Q: The target is a DUF1653 domain-containing protein, or possibly one domain of it: MIDAEPRPGRYRHFKGGLYEVVDHARHSETQEWLVVYRALYGEGGLWVRPRAMFLESVEHQGVRVPRFARIEDSPESTDSPGDSKKFG

The starting design is a 64-residue minibinder: SKRREIARLEAKLAQAHRFRGYLERLLVKLAGSSSAVQHILFIIDDVNDQIAATEREKAAVEAQ

Backbone model:
């Protein structure tokens, strides 16, 4: 089954813009899965985009790359046995 | 099969065209420039790239 992709968190569009995926939603009329996200620039605002279109890769300079690539958050904390700061 | 792959690609195109149409209607409703207008224009440009890539893929499958 399709689960959790894209995972909530921060993403970089291949043209450079930063976004935060907040969650997924189902369109009540069409039943399409939508990604709920915000731009991390400008006014922010919440937006939606079809999940399949969000996840599709793109050819950039001869290489296929994610259209939106997930960014790991700052590693200011270390992985601790049995406890960690988790998000996502 | 070739027929299933073409059907898949046509479904992707239909979804992209439907989404682009929605964005274009939003632009008509928005007055003046704003962050929302700029983001919608960015998304439309991005969707146009996806449509073009999918059409190229469909043409390649059709030529097999």
């Amino acid at each position: 089954m399709i689960d959790a992709e894209p995972r909530p968190g921060r993403y970089r569009h291949f043209k450079g813009g930063l976004y935060e995926v907040v969650d997924h939603a189902r369109h009540s009329e069409t039943q399409e899965w939508l990604v709920v996200y915000r731009a991390l620039y400008g006014e922010g605002g919440l937006w939606v985009r079809p999940r399949a279109m969000f996840l599709e890769s793109v050819e950039h300079q001869g290489v296929r790359v994610p259209r939106f690539a997930r960014i790991e958050d700052s590693p200011e904390s270390t992985d601790s046995p049995g406890d960690s700061k988790k998000f996502g | 099969s070739k027929r299933r792959e073409i059907a898949r690609l046509e479904a992707k195109l239909a979804q992209a065209h439907r989404f682009r149409g929605y964005l274009e209607r939003l632009l008509v409703k928005l007055a003046g420039s704003s962050s929302a207008v700029q983001h919608i224009l960015f998304i439309i440009d991005d969707v146009n790239d996806q449509i073009a890539a999918t059409e190229r893929e469909k043409a390649a499958v059709e030529a097999q």

What does the site look like?

A: The target's strands present aromatic and nonpolar side chains, including Tyr19, Tyr37, Trp47, Val48 and Pro50, alongside polar His13, Glu32 and Arg49. A helix supplies Met53, and loops add Lys15, Tyr41, Glu43, Glu56 and Arg67. All structures and outcomes here are computed rather than measured, with each effect judged by comparing predicted interfaces.

Q: What does Ser35→Asn/Phe42→Val/Gln50→Asp do to the starting design?

A: All three positions lie in the binder's second helix, and their original contacts are unknown because the start has no reliable placement on the target. The variant comes out behind in the prediction. It cannot be placed either, and no single substitution can be blamed.

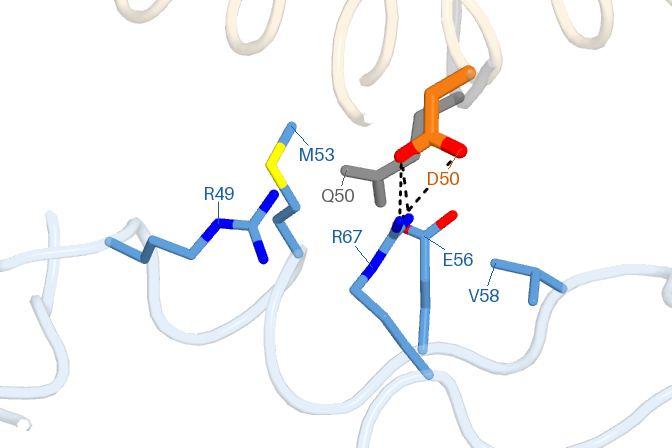
Gln50→Asp is shown near target Arg49, Met53, Glu56 and Arg67, with the old side chain gray, the new one orange and target residues blue. Dashes in these pictures mark polar contacts in a single prediction; the text follows the consensus of the predictions, so the two can differ.

Q: What about Ala36→Arg?

A: Ala36, also in the second helix, has no contacts that can be assigned yet. The substitution is predicted to be harmless but no real help. Arg36 rests against target Trp47, and the start remains the running best.

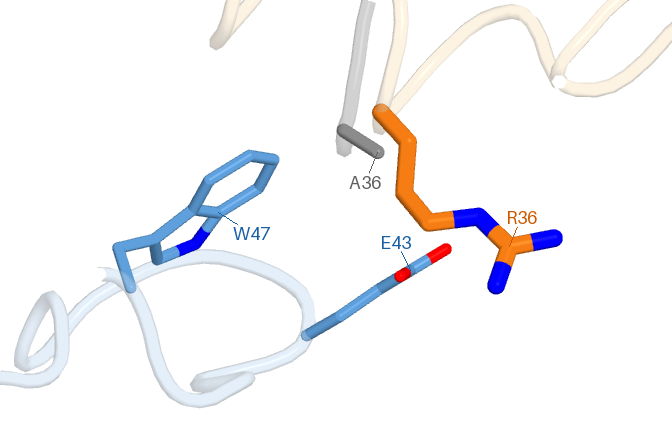
Ala36→Arg is shown with target Glu43 and Trp47.

Q: And Ile40→Tyr, a turn further along?

A: Ile40's partners are likewise uncertain. This step comes out ahead in the prediction and becomes the running best. Tyr40 only grazes target Trp47, so its own contacts do little to explain the gain.

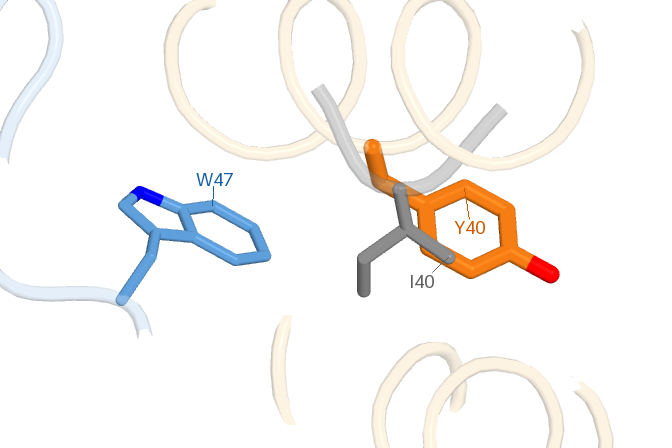
Ile40→Tyr is shown beside target Trp47.

Q: With Tyr40 kept, how does Phe42→Leu fare?

A: Phe42, in the second helix, lies against target His13 and Tyr19. Leucine is predicted to be harmful, and the binder loses its well-defined placement. A flat aromatic ring probably suits these target rings better than a branched aliphatic group.

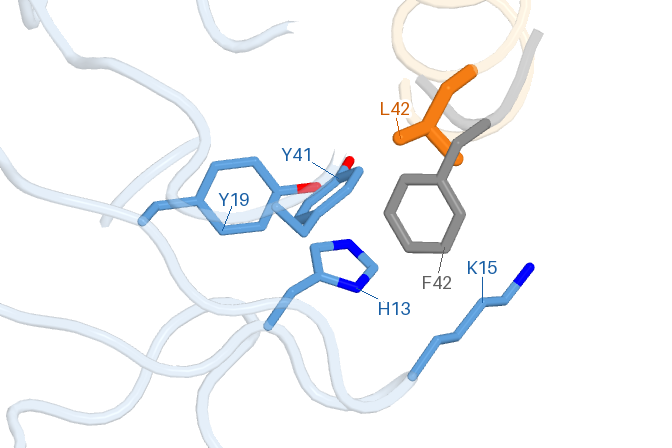
Phe42→Leu is shown among target His13, Lys15, Tyr19 and Tyr41.

Q: What happens with Gln50→Glu?

A: From the second helix, Gln50 hydrogen-bonds to target Arg49, Glu56 and the backbone of Met53, and presses against Met53 and Arg67. The variant is expected to be a weaker binder and has no dependable pose. Glutamate keeps the shape but replaces a hydrogen-bond donor with a negative charge, which probably sits poorly beside target Glu56.

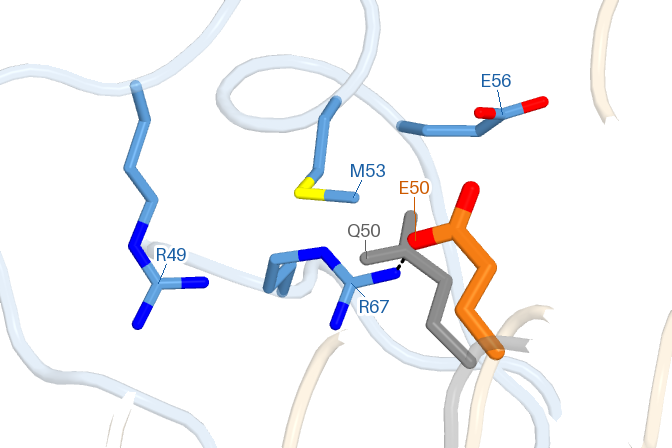
Gln50→Glu is shown with target Arg49, Met53, Glu56 and Arg67.

Q: How about Ile43→Thr?

A: Ile43, on the same helix, just brushes target Tyr37 and Arg49. Threonine is predicted to be helpful and joins the running best. It makes the same light contacts, while binder Asp46 gains packing against target Met53. Binder Gln15 and Ala16 lose their packing with that methionine, as does binder Phe19 with target Val48. A smaller, more polar side chain may let the helices settle differently.

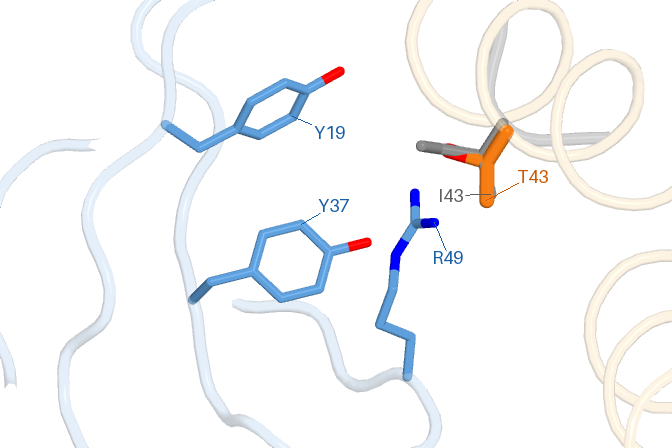
Ile43→Thr is shown near target Tyr19, Tyr37 and Arg49.

Q: What does Thr43→Gln do at that position?

A: Thr43 sits at the edge of contact with target Tyr37 and Arg49. Glutamine comes out far behind in the prediction, with no reliable placement. Polarity alone is apparently not enough, and the longer side chain may lack room.

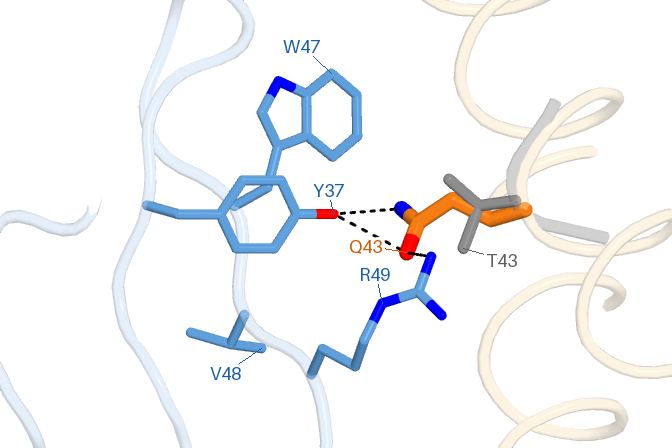
Thr43→Gln is shown with target Tyr37, Trp47, Val48 and Arg49.

Q: And Phe42→His?

A: In the running best, Phe42 leans on target Tyr41. Histidine is predicted to be very harmful, leaving the pose uncertain. Together with the leucine result, this suggests that the position favors a ring that is both large and nonpolar.

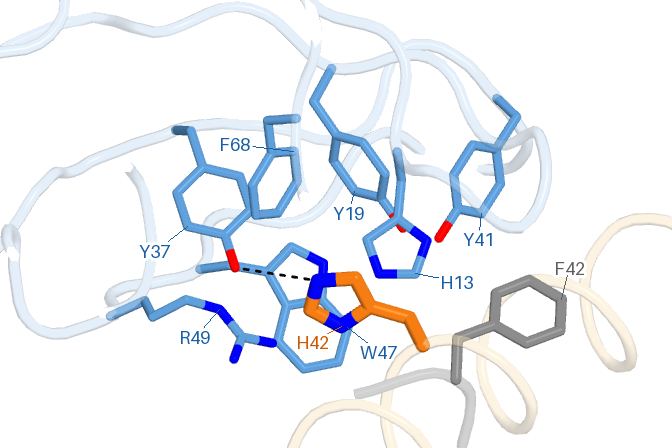
Phe42→His is shown among target His13, Tyr19, Tyr37 and Tyr41.

Q: What about Thr43→Glu?

A: This again replaces the threonine that skims target Tyr37 and Arg49. The variant is expected to be a much weaker binder and cannot be placed with confidence. A nearby arginine does not guarantee a useful salt bridge: glutamate, like glutamine, is probably too long here.

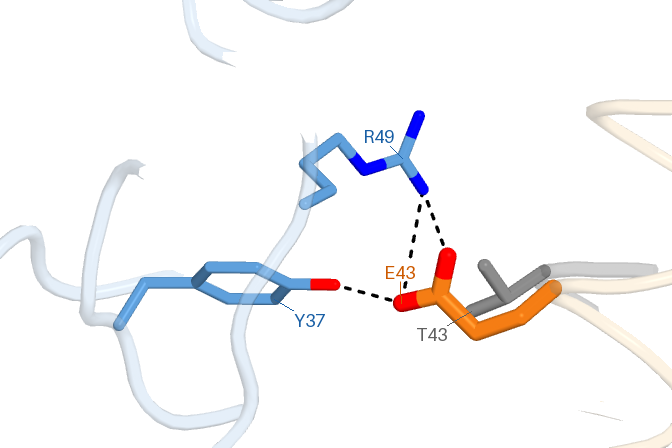
Thr43→Glu is shown beside target Tyr37 and Arg49.

Q: How does Lys12→Gln/Phe19→Tyr/Asp46→Gly compare?

A: In the first helix, Lys12 forms a salt bridge with target Glu56, and Phe19 covers target Arg49, Pro50 and Met53. In the second, Asp46 hydrogen-bonds to target His13, pairs with Arg49 and Arg67, and touches Met53. The combination falls far behind in the prediction and has no settled pose. Glycine removes the carboxylate and tends to destabilize helices, a plausible cause, though the other substitutions may contribute.

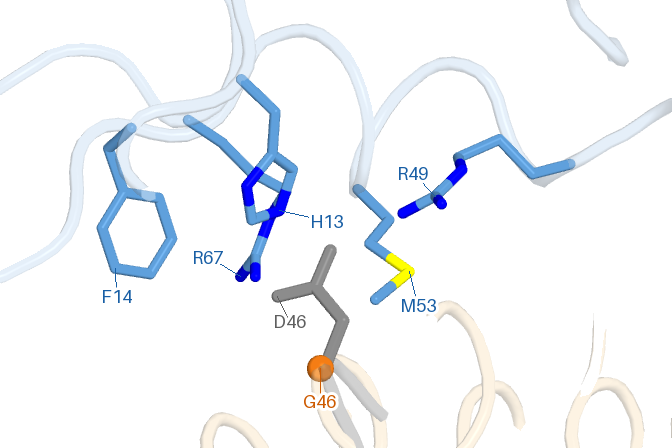
Asp46→Gly is shown near target His13, Arg49, Met53 and Arg67, with the variant laid onto the earlier design's pose.

Q: What does Tyr22→Val do?

A: Tyr22 reaches from the first helix to target Val48. Valine is predicted to be very harmful, and no trustworthy pose remains. Its short, branched side chain probably cannot span the gap, and it is also less comfortable in a helix.

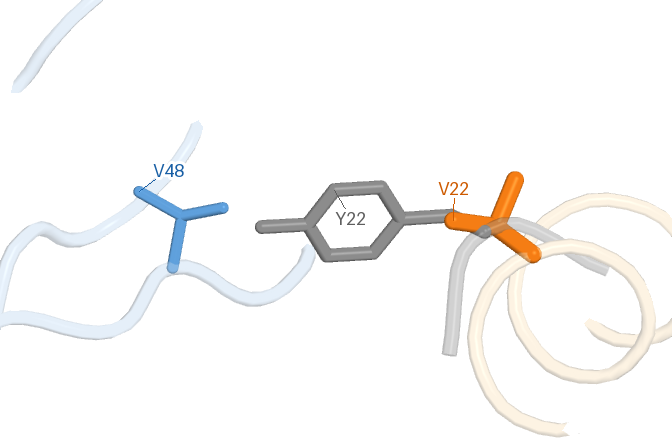
Tyr22→Val is shown beside target Val48.

Q: And Gln15→Ala, on the same helix?

A: Gln15 hydrogen-bonds to target Glu32 and rests on Pro50. Alanine comes out behind in the prediction. It keeps only a faint contact with Glu32, so the lost hydrogen bond and packing are the likely cost.

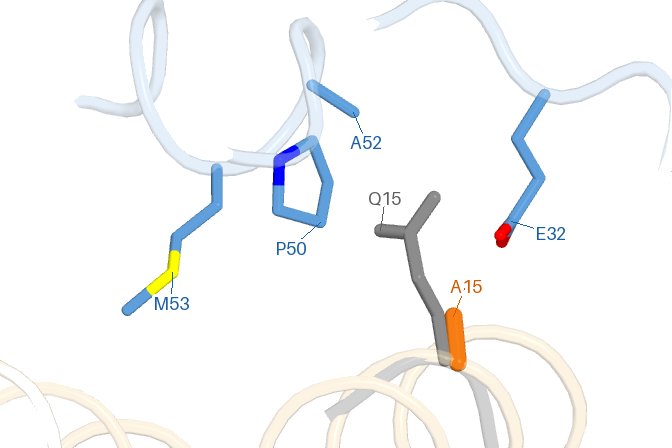
Gln15→Ala is shown with target Glu32, Pro50, Ala52 and Met53.

Q: What happens with Ala16→Lys/Tyr40→Ile/Thr43→Ser?

A: Neither Ala16 in the first helix nor Tyr40 in the second now holds a steady target contact, and Thr43 lightly touches target Tyr37 and Arg49. This step comes out far ahead in the prediction, and all three substitutions enter the running best.

Lys16 forms a salt bridge with target Glu56 and lies along Met53. The restored Ile40 packs against target Trp47, and Ser43 just grazes target Tyr37. Elsewhere, binder Gln15, Phe19 and His39 gain packing with target Met53, Val48 and Tyr19, respectively, while binder Leu30, Gln38 and Asp46 lose it with target Trp47, Tyr41 and Met53. The new charge pair and the shifted fit may both help, but the credit cannot be divided.

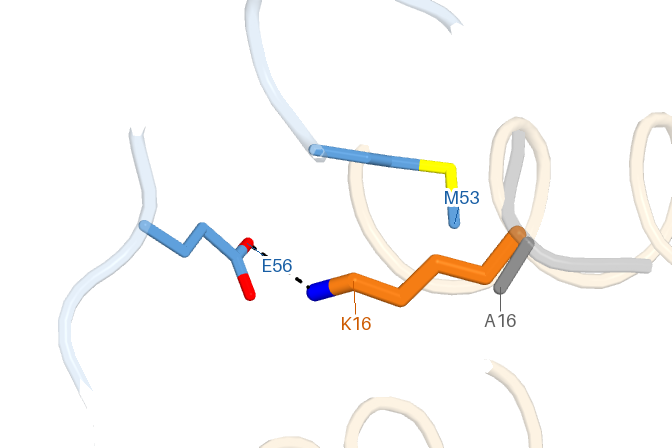
Ala16→Lys is shown with target Met53 and Glu56.

Q: From there, how does Gln50→Trp fare?

A: Gln50 still hydrogen-bonds to target Arg49, Glu56 and the Met53 backbone. With tryptophan, the design is expected to be a much weaker binder, and its placement becomes unclear. The bulky ring probably cannot fit the space or reproduce the amide's ability to both donate and accept hydrogen bonds.

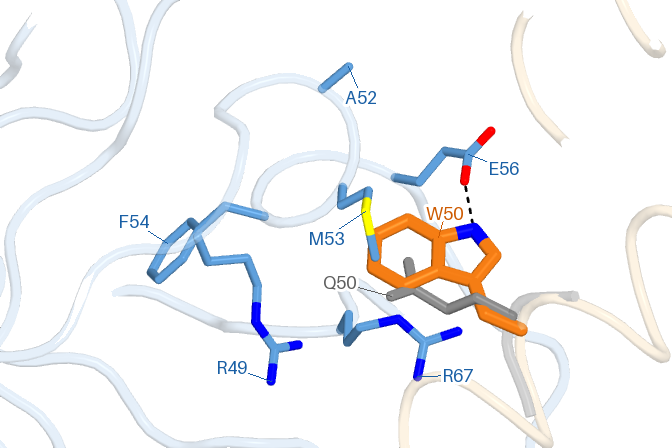
Gln50→Trp is shown among target Arg49, Met53, Glu56 and Arg67.

Q: What does Ile40→Tyr do in this background?

A: Ile40 now sits against target Trp47. This time tyrosine is predicted to be very harmful. It makes only glancing contact with Trp47, and binder Phe19 loses its packing with target Val48. The same substitution helps the starting design, so its effect appears to depend on the surroundings. With Lys16 and Ser43 present, the binder may sit in a way that suits isoleucine better.

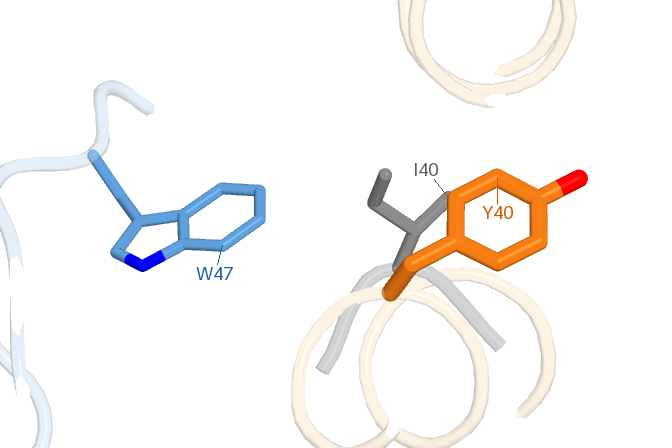
Ile40→Tyr is shown next to target Trp47.

Q: What about Ser35→Arg/His39→Tyr/Gln50→Phe?

A: Along the second helix, Ser35 touches target Glu43. His39 nestles among target Tyr19, Tyr37 and Trp47 and hydrogen-bonds to Tyr37 and Tyr41, while Gln50 holds its network with target Arg49, Met53 and Glu56. The variant lands far behind in the prediction, without a reliable pose. All three side chains grow, so crowding and lost hydrogen bonds are plausible, although no individual effect is isolated.

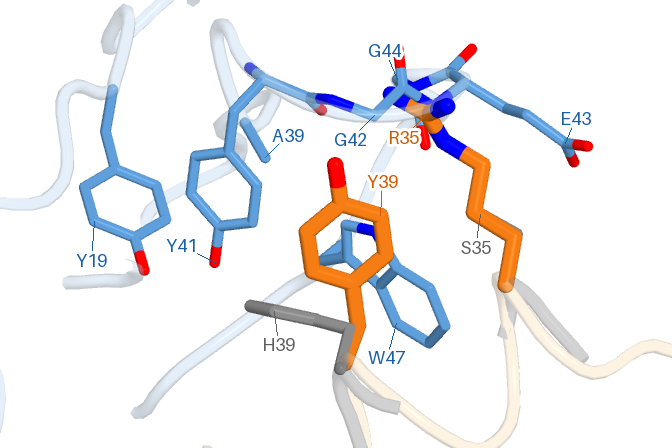
His39→Tyr and Ser35→Arg are shown near target Tyr19, Tyr41, Glu43 and Trp47, with the variant laid onto the earlier design's pose.

Q: Which design is best overall?

A: It is the one carrying Ala16→Lys/Ile43→Ser relative to the start, with isoleucine back at position 40. It comes out far ahead of the start in the prediction, and its interface is modelled with confidence.

Its sequence is: SKRREIARLEAKLAQKHRFRGYLERLLVKLAGSSSAVQHILFSIDDVNDQIAATEREKAAVEAQ

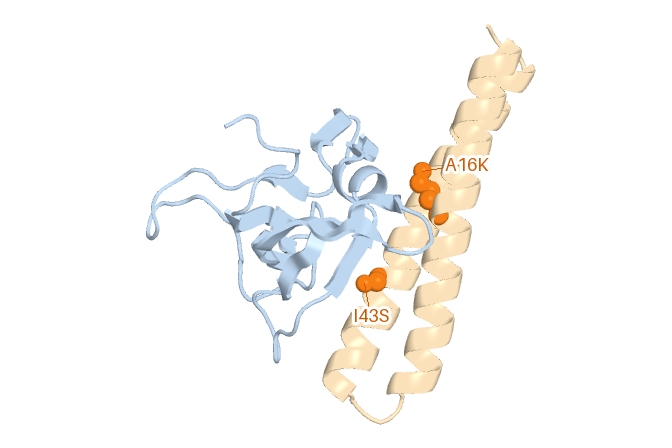
The whole final complex is shown with the target pale blue, the binder pale orange and the side chains that differ from the start as orange spheres.

Q: What does this target want from a binder?

A: The predictions favor two helices that combine nonpolar packing with well-matched polar groups. On the first, aromatic Phe19 and Tyr22 cover the target's surface around Val48, and Leu26 meets target Trp47. Binder Gln15 and Arg18 engage target Glu32, and Lys16 offers a positive charge to target Glu56.

On the second helix, they favor His39 among the target's aromatic rings, a large nonpolar ring at 42, and a small hydroxyl-bearing residue at 43. Binder Asp46 faces target Arg49 and Arg67, and the neutral amide of Gln50 links target Arg49 and Glu56. Support for binder Lys16, Phe19, His39, Ser43 and Asp46 comes from contacts and combined substitutions, and for Arg18 and Leu26 from contacts alone.

The predictions disfavor long side chains at binder position 43, acidic or bulky ones at 50, leucine or histidine at 42, and shortening at 15 or 22. At position 40 the preference depends on the rest of the binder, and with Lys16 and Ser43 in place they favor isoleucine against target Trp47.